Researcher: The target is a bacterial DUF4304 domain-containing protein, and the site is a patch of strands with neighbouring loops.

Its sequence is: MSAKGRELIDSALVPTHVKRPPKKPRFNYIVGFETRWHGGFFYFVAKYASPGPHASSPFFAQPFARFAYQGDGRFRLAYMRHTGQWWEIRSGIDMNEALEIVRQGGLFSP

The starting binder, a nanobody, is: DVQLVESGGGLVQPGGSLRLSCAASESIGEFISMAWYRQGPGEQRELVAVIDFDRTTNYADSVKGRFTISRDNAKNMVYLLMSNLRPEDTAVYYCNRALGGPWGQGTQVTVSS

The two are predicted to dock like this:
């Protein structure tokens, strides 16, 4: 799981979403991605920088895709709605199919 | 929309401590990262502390080791414990989702001898 998640981050998520930092940023912007386990679920998480008057600001993380193992090599896949609620949109799919759905973006865009 | 109400600010001497509270009007969602921001006179609002959905915390370098953010999802509360306060910590402090949203009135912290 973690190795395939790292591969998706490096091959697709970073190139798509991580750009040169703005010279005078006005809005939060993505600086990277990571994976996290929490409560028996596997998450893809976007890392953001927050603009401010100082050169050094904390980064923060926000999950945007959630995988739940169903057994037999199958997963449930959920995205986060703007309300902060997870909605499962696929079940019974294998890991490669779930990763490809996240790669395609759409509802799973950070 | 969730309303956020900040409290606990006040006037303290350098080296003092304060505990800020942030009460949400309804559940914010346990997977939403929450943060404290501050805005000093004539300055841009800045992120000072963040707590992620899995309780991972991060701090601006200027407050690291002195401030502690925490959250109580059952009570819809976010806290900021501030210790060893300095005059440069003087600001209006705001609670919000880390990605932003509607801002409350904030709570004034003034550090002065």
């Amino acid at each position: 799981m973690s190795a395939k998640g790292r591969e998706l981050i490096d091959s697709a998520l970073v190139p798509t979403h991580v750009k040169r930092p703005p010279k005078k940023p006005r809005f939060n912007y993505i600086v990277g991605f990571e994976t996290r386990w929490h409560g028996g679920f596997f998450y893809f998480v976007a890392k953001y920088a927050s603009p401010g008057p100082h050169a050094s600001s904390p980064f923060f993380a926000q999950p945007f895709a959630r995988f739940a193992y169903q057994g037999d090599g199958r997963f449930r896949l959920a995205y986060m709605r703007h309300t902060g609620q997870w909605w499962e949109i696929r079940s019974g799919i294998d890991m490669n199919e779930a990763l490809e759905i996240v790669r395609q973006g759409g509802l799973f865009s950070p | 929309d969730v309303q956020l109400v900040e409290s606990g600010g006040g006037l303290v001497q350098p080296g003092g401590s304060l505990r800020l509270s942030c009460a949400a009007s309804e559940s914010i969602g346990e997977f939403i990262s929450m943060a404290w921001y501050r805005q000093g006179p004539g300055e841009q609002r800045e992120l000072v502390a963040v707590i992620d959905f899995d309780r991972t915390t991060n701090y601006a370098d200027s407050v690291k080791g002195r401030f502690t953010i925490s959250r109580d999802n059952a009570k819809n509360m976010v806290y900021l414990l501030m210790s060893n306060l300095r005059p440069e910590d003087t600001a209006v402090y705001y609670c919000n989702r880390a990605l932003g949203g509607p801002w409350g009135q904030g709570t004034q912290v003034t550090v002065s001898s």

Modeller: Structures and changes in binding alike are computed, with no measurement to confirm them. Numbering runs sequentially along each chain, without an antibody scheme. Each mutant is compared with the template, meaning the best design so far.

Researcher: In the binder's CDR2 loop, Asp52 forms a salt bridge with target Arg36 and a hydrogen bond to the backbone of Ala61. What does Asp52 to Thr do?

Modeller: It underperforms in silico. Threonine only grazes those residues, probably because it lacks the carboxylate that pairs with arginine and accepts the backbone bond.

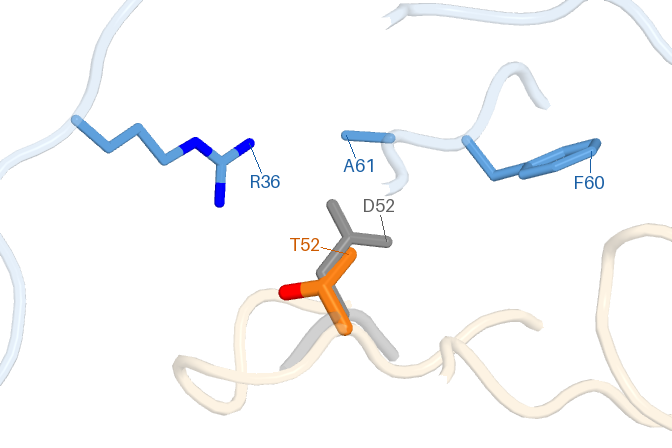
Binder Asp52 to Thr is shown with the old side chain gray, the new one orange, and target Arg36, Phe60 and Ala61 blue. Only one of the repeated predictions is pictured each time, with dashes for its possible hydrogen bonds; only those that persist from model to model count as bonds in the text.

Researcher: Binder Asp54 touches target Arg36 and His38, forming a salt bridge with the arginine. Binder Leu99, in CDR3, lies against target Tyr48, Phe60 and Gln62, and its backbone bonds to Asn28. What about Asp54 to Glu with Leu99 to Gln?

Modeller: The pair is about level with the template. Glu54 keeps the salt bridge, while Gln99 trades the Asn28 hydrogen bond for one to Tyr48. Other contacts come and go, so gains and losses may cancel. Neither mutation is kept.

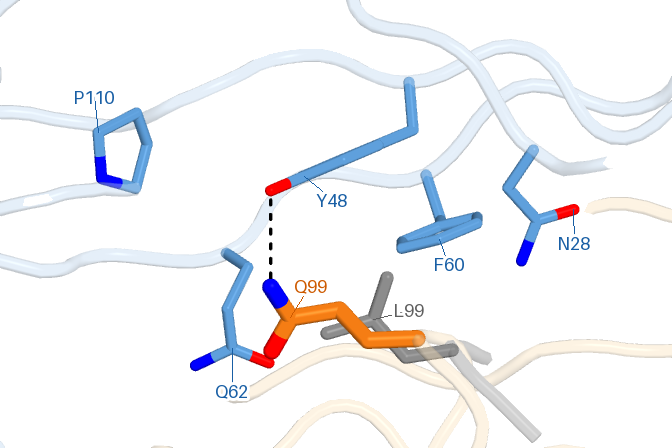
Binder Leu99 to Gln is shown beside target Asn28, Tyr48, Phe60 and Gln62.

Researcher: And binder Tyr59 to Leu, in CDR2, where the tyrosine just brushes target Pro58?

Modeller: The prediction hardly moves, and the template stays. Leucine makes equally little contact, suggesting a peripheral position.

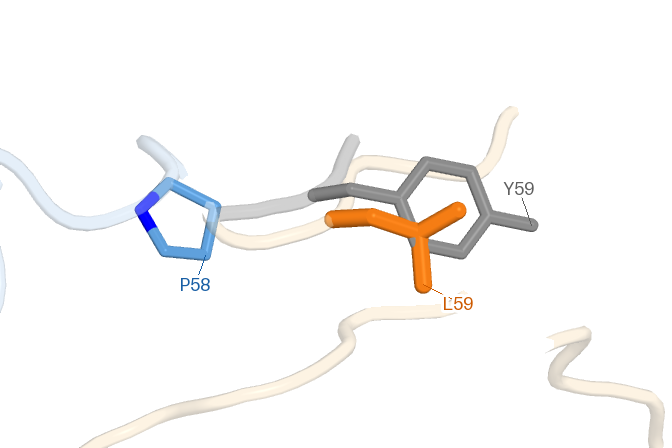
Binder Tyr59 to Leu appears near target Pro58.

Researcher: In CDR1, binder Ser33 hydrogen-bonds to the backbone of target Ala61, and its own backbone bonds to Gln62. How does Ser33 to Leu fare?

Modeller: It underperforms by a wide margin, and the binder cannot be placed reliably. Leucine has no hydroxyl for the Ala61 bond and may be too bulky so near the target's backbone.

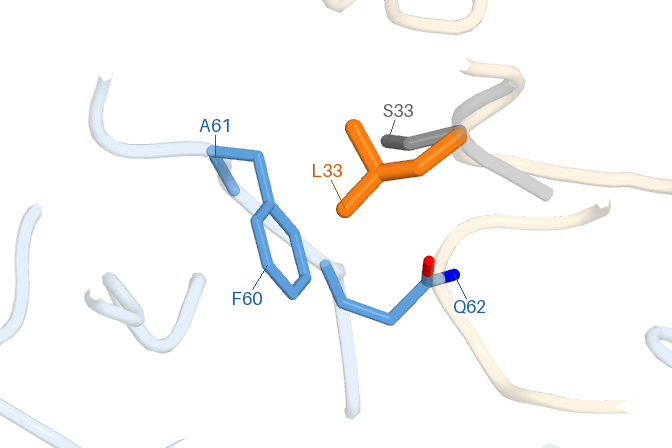
Binder Ser33 to Leu is laid onto the template's pose beside target Phe60, Ala61 and Gln62.

Researcher: Binder Val50, in CDR2, rests against target Phe60. What happens with Val50 to Ile?

Modeller: In silico, this mutant underperforms. Isoleucine still meets Phe60, so the contacts do not explain the loss, though the extra carbon may crowd a snug fit.

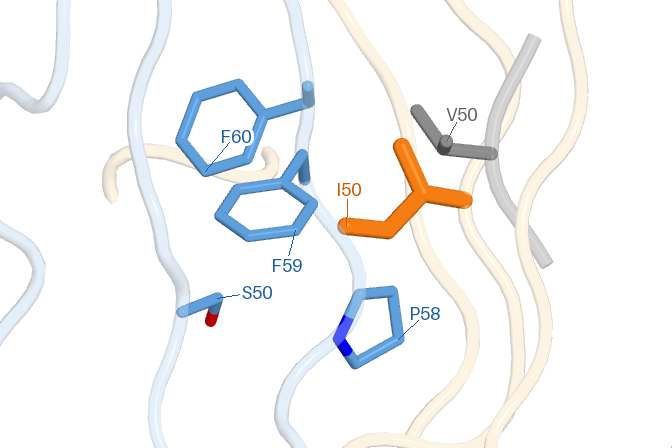
Binder Val50 to Ile is shown with target Ser50, Pro58, Phe59 and Phe60.

Researcher: What about binder Asp52 to Tyr, at the position that bonds to target Arg36 and Ala61?

Modeller: It underperforms heavily, with no dependable binding geometry. The charge is gone, and a large ring probably fits poorly where the short acid sits.

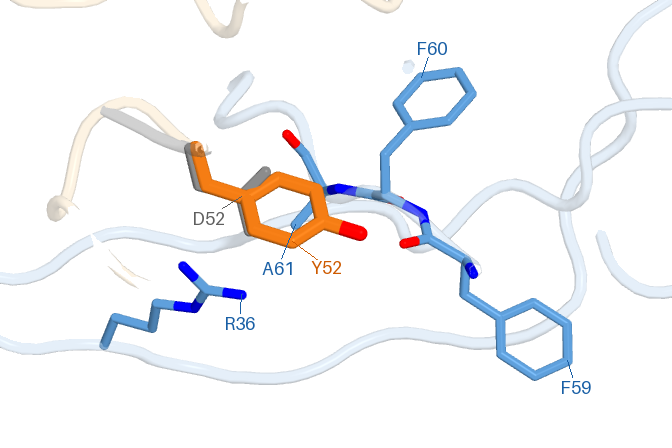
Binder Asp52 to Tyr is overlaid on the template's pose near target Arg36, Phe59, Phe60 and Ala61.

Researcher: Suppose binder Asp52 to Leu comes with Leu99 to Trp, changing both the partner of target Arg36 and the residue against Tyr48, Phe60 and Gln62?

Modeller: The template far outperforms this mutant, whose placement is uncertain. Losing Asp52 could be enough to explain that, so tryptophan's own effect is unknown.

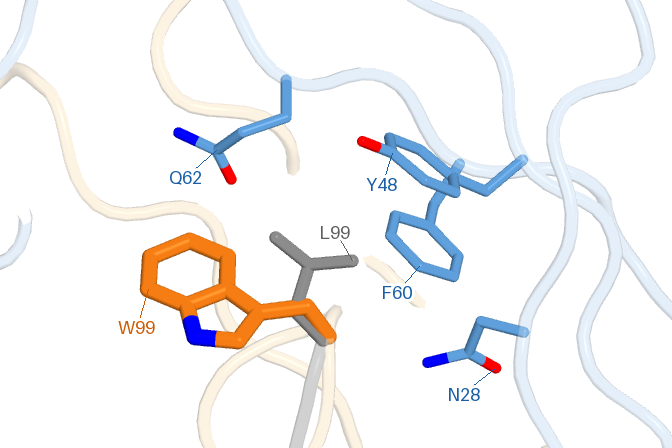
Binder Leu99 to Trp is laid onto the template's pose among target Asn28, Tyr48, Phe60 and Gln62.

Researcher: Binder Phe31, in CDR1, nestles against target Tyr43, Met80 and Trp86, with a backbone bond to Gln62. What of Phe31 to Ile plus Asp52 to Val, which replaces Arg36's partner?

Modeller: Together they underperform severely and give no trustworthy complex. The missing aspartate is again a plausible cause, but the two effects cannot be separated.

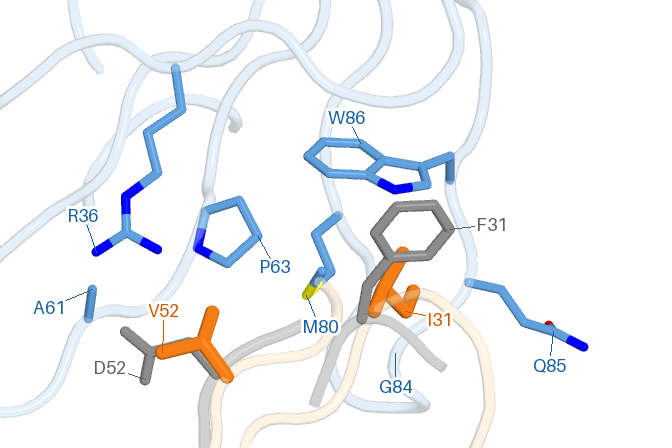
Binder Phe31 to Ile and Asp52 to Val are overlaid on the template's pose near target Arg36, Ala61, Met80 and Trp86.

Researcher: Binder Met34, in CDR1, has no consistent contact with the target. Does Met34 to Leu matter?

Modeller: It performs much like the template and is not kept. Leucine makes no lasting contact either, which probably explains the tolerance.

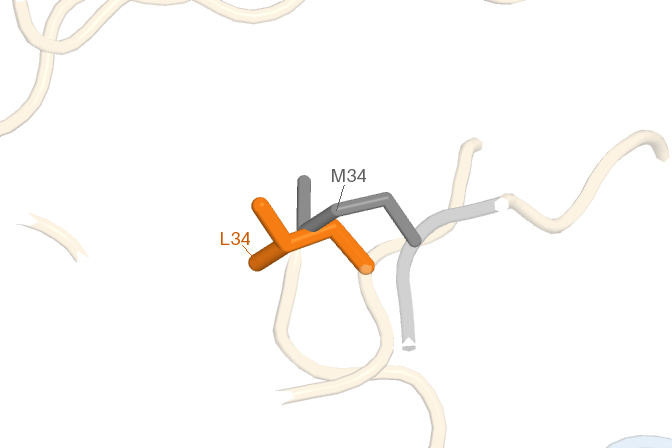
Binder Met34 to Leu is shown with no target residue close enough to draw.

Researcher: How about binder Phe31 to Arg alone, where the ring meets target Tyr43, Met80 and Trp86?

Modeller: It greatly underperforms in silico, leaving the binding arrangement unresolved. A long, positively charged side chain probably suits this largely nonpolar patch poorly, since burying a charge is costly.

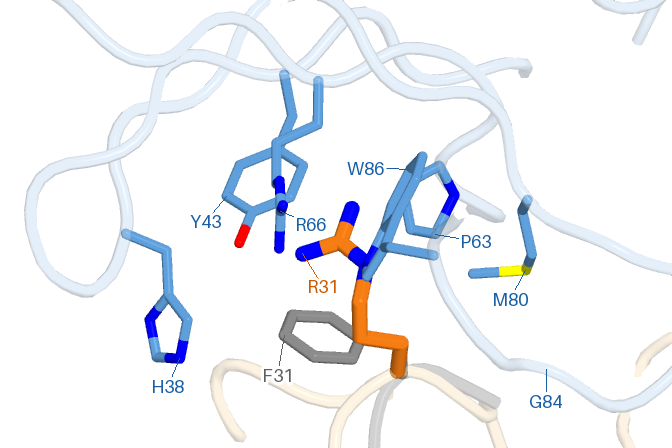
Binder Phe31 to Arg is laid onto the template's pose near target His38, Tyr43, Arg66, Met80 and Trp86.

Researcher: Binder Ser33 and CDR2's Asn58 hydrogen-bond to the target backbone at Ala61 and Phe59, respectively. What follows from Ser33 to Ile with Asn58 to Leu?

Modeller: The mutant underperforms sharply, and no reliable interface emerges. Neither new side chain can hydrogen-bond, which likely removes two anchors along one stretch of target, although their shares of the loss are unclear.

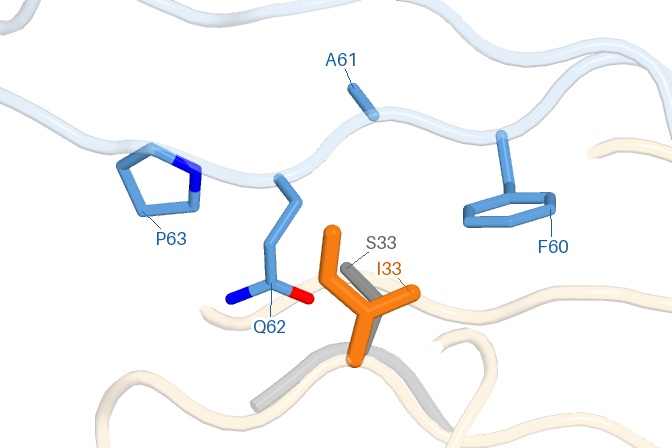
Binder Ser33 to Ile is overlaid on the template's pose beside target Phe60, Ala61, Gln62 and Pro63.

Researcher: And binder Asp54 to Glu by itself, where the aspartate pairs with target Arg36 and touches His38?

Modeller: It outperforms in silico and becomes the template. Glu54 keeps the salt bridge, and binder Phe31 now reaches target His38, although binder Asp52 loosens from Ala61 and binder Phe53 from Tyr43. The longer acid may let the loop settle more comfortably. This also suggests that Leu99 to Gln offsets the benefit in the earlier pair.

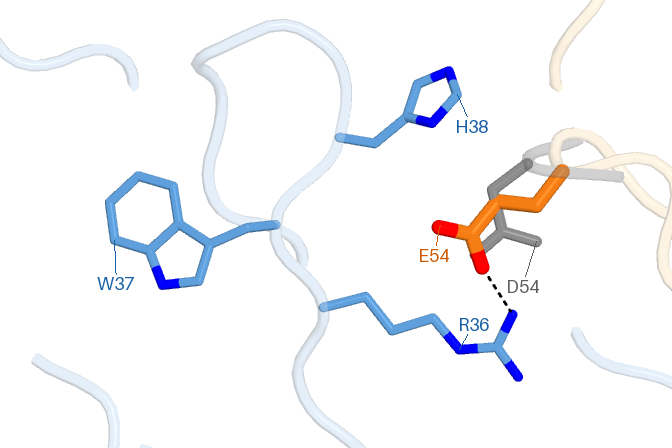
Binder Asp54 to Glu is shown with target Arg36, Trp37 and His38.

Researcher: Binder Phe31 now contacts target His38, Tyr43, Pro63, Met80 and Trp86, while binder Ser33 still bonds to Ala61 and Gln62. What about Phe31 to Ala with Ser33 to Ile?

Modeller: This underperforms by a long way, with the binder's position in doubt. Every mutant with a bulky nonpolar residue at 33 fares this way, so Ile33 may be sufficient, whatever alanine contributes.

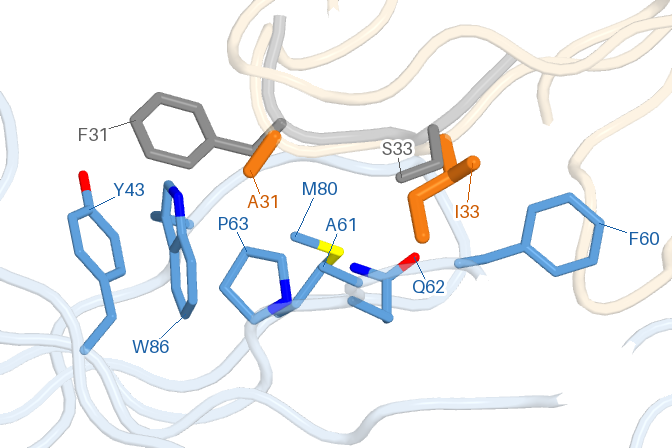
Binder Phe31 to Ala and Ser33 to Ile appear with target Tyr43, Ala61, Gln62, Met80 and Trp86.

Researcher: Binder Ile32, in CDR1, touches target Gly84. How does Ile32 to Phe do?

Modeller: Phenylalanine outperforms isoleucine in silico and joins Glu54 in the template. Its ring spans target Met80, Thr83 and Gly84, and that broader coverage probably explains the gain. Binder Phe31 gives up Met80, and binder Ser33 gains contact with target Phe60 as binder Leu47 loses it.

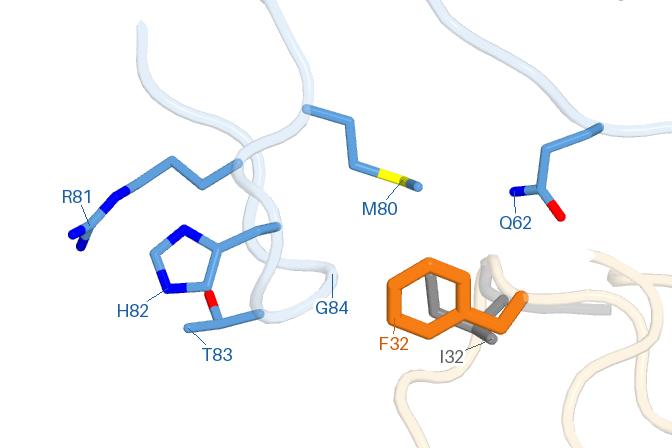
Binder Ile32 to Phe is shown beside target Met80, His82, Thr83 and Gly84.

Researcher: In CDR2, binder Phe53 sits among target Arg36, His38, Val45 and Pro63. What does Phe53 to Tyr bring?

Modeller: It underperforms substantially. Of those contacts, tyrosine retains only Pro63, and binder Glu54 loses a contact with target His38. The added hydroxyl may lack room or a bonding partner, displacing the ring.

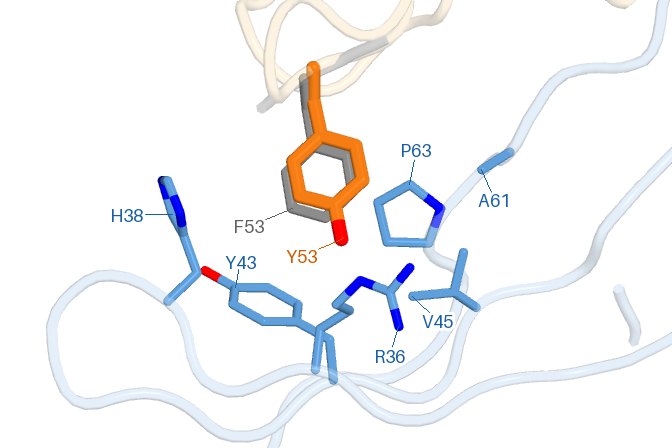
Binder Phe53 to Tyr appears among target Arg36, His38, Tyr43, Val45 and Pro63.

Researcher: In this template, binder Asp52 only skims target Ala61. What about Asp52 to Pro?

Modeller: The template outperforms it by far, and the mutant has no convincing placement. Lost contacts hardly explain that. Aspartate may help shape CDR2, which would fit the other replacements too, and proline also restricts the backbone.

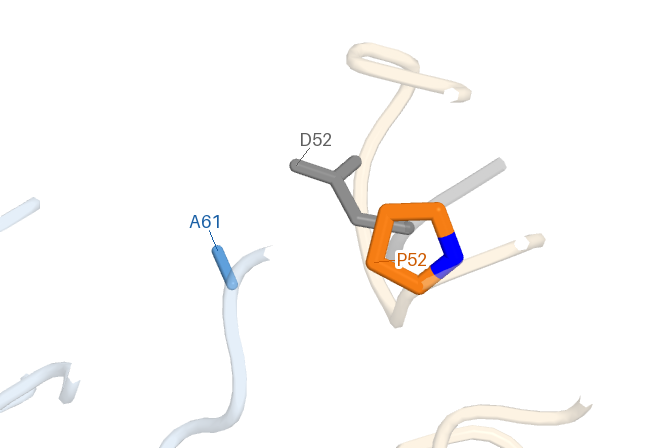
Binder Asp52 to Pro is shown next to target Ala61.

Researcher: Binder Phe31 touches target His38, Tyr43, Pro63 and Trp86, while binder Glu54 pairs with Arg36 and touches His38. How does Phe31 to Ser with Glu54 to Met fare?

Modeller: The pair outperforms in silico, and both are kept. Ser31 retains the backbone bond to target Gln62, and both touches and hydrogen-bonds to Trp86. Met54 lies along target Arg36 and His38, and binder Phe53 regains Tyr43. The new bond and packing may outweigh the lost ring and salt bridge, but neither mutation can be credited alone.

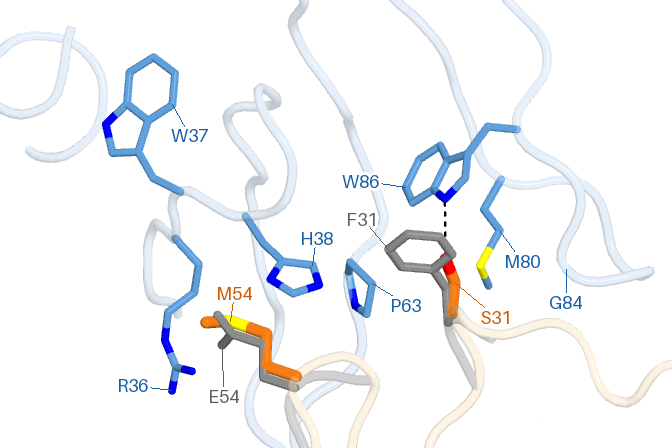
Binder Phe31 to Ser and Glu54 to Met are shown with target Arg36, His38, Pro63 and Trp86.

Researcher: Which design is best overall?

Modeller: That one, which far outperforms the starting nanobody in silico and has a confidently predicted interface. Relative to the start, it carries Phe31 to Ser, Ile32 to Phe and Asp54 to Met.

Its sequence is: DVQLVESGGGLVQPGGSLRLSCAASESIGESFSMAWYRQGPGEQRELVAVIDFMRTTNYADSVKGRFTISRDNAKNMVYLLMSNLRPEDTAVYYCNRALGGPWGQGTQVTVSS

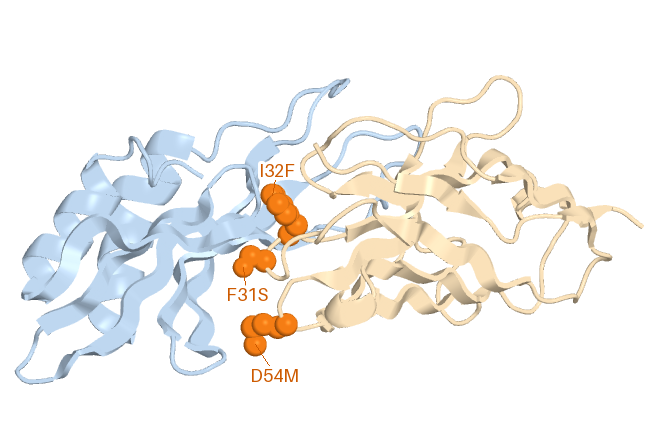
The whole final complex shows the target in pale blue and the binder in pale orange, with side chains changed from the start as orange spheres.

Researcher: So what does this target want from a binder?

Modeller: The predictions favor hydrogen bonds along the target's Phe59 to Gln62 stretch, flanked by closely fitted nonpolar contacts. Binder Ser33 and Asn58 supply small polar side chains for that backbone. Phenylalanine at binder position 32 covers target Met80, Thr83 and Gly84, and another at 53 fits among His38, Tyr43, Val45 and Pro63. Binder Val50, Ala98 and Leu99 surround target Phe60, while the untested framework residues Gln44, Glu46 and Leu47 meet the target loop containing Pro53 and Pro58.

On the binder, serine at 31 and methionine at 54 are favored as a pair, so neither a ring at 31 nor a salt bridge at 54 appears essential. The predictions favor keeping Asp52 despite its faint final contact, and avoiding bulky nonpolar residues at 33, arginine at 31, isoleucine at 50, tyrosine at 53 and probably glutamine at 99.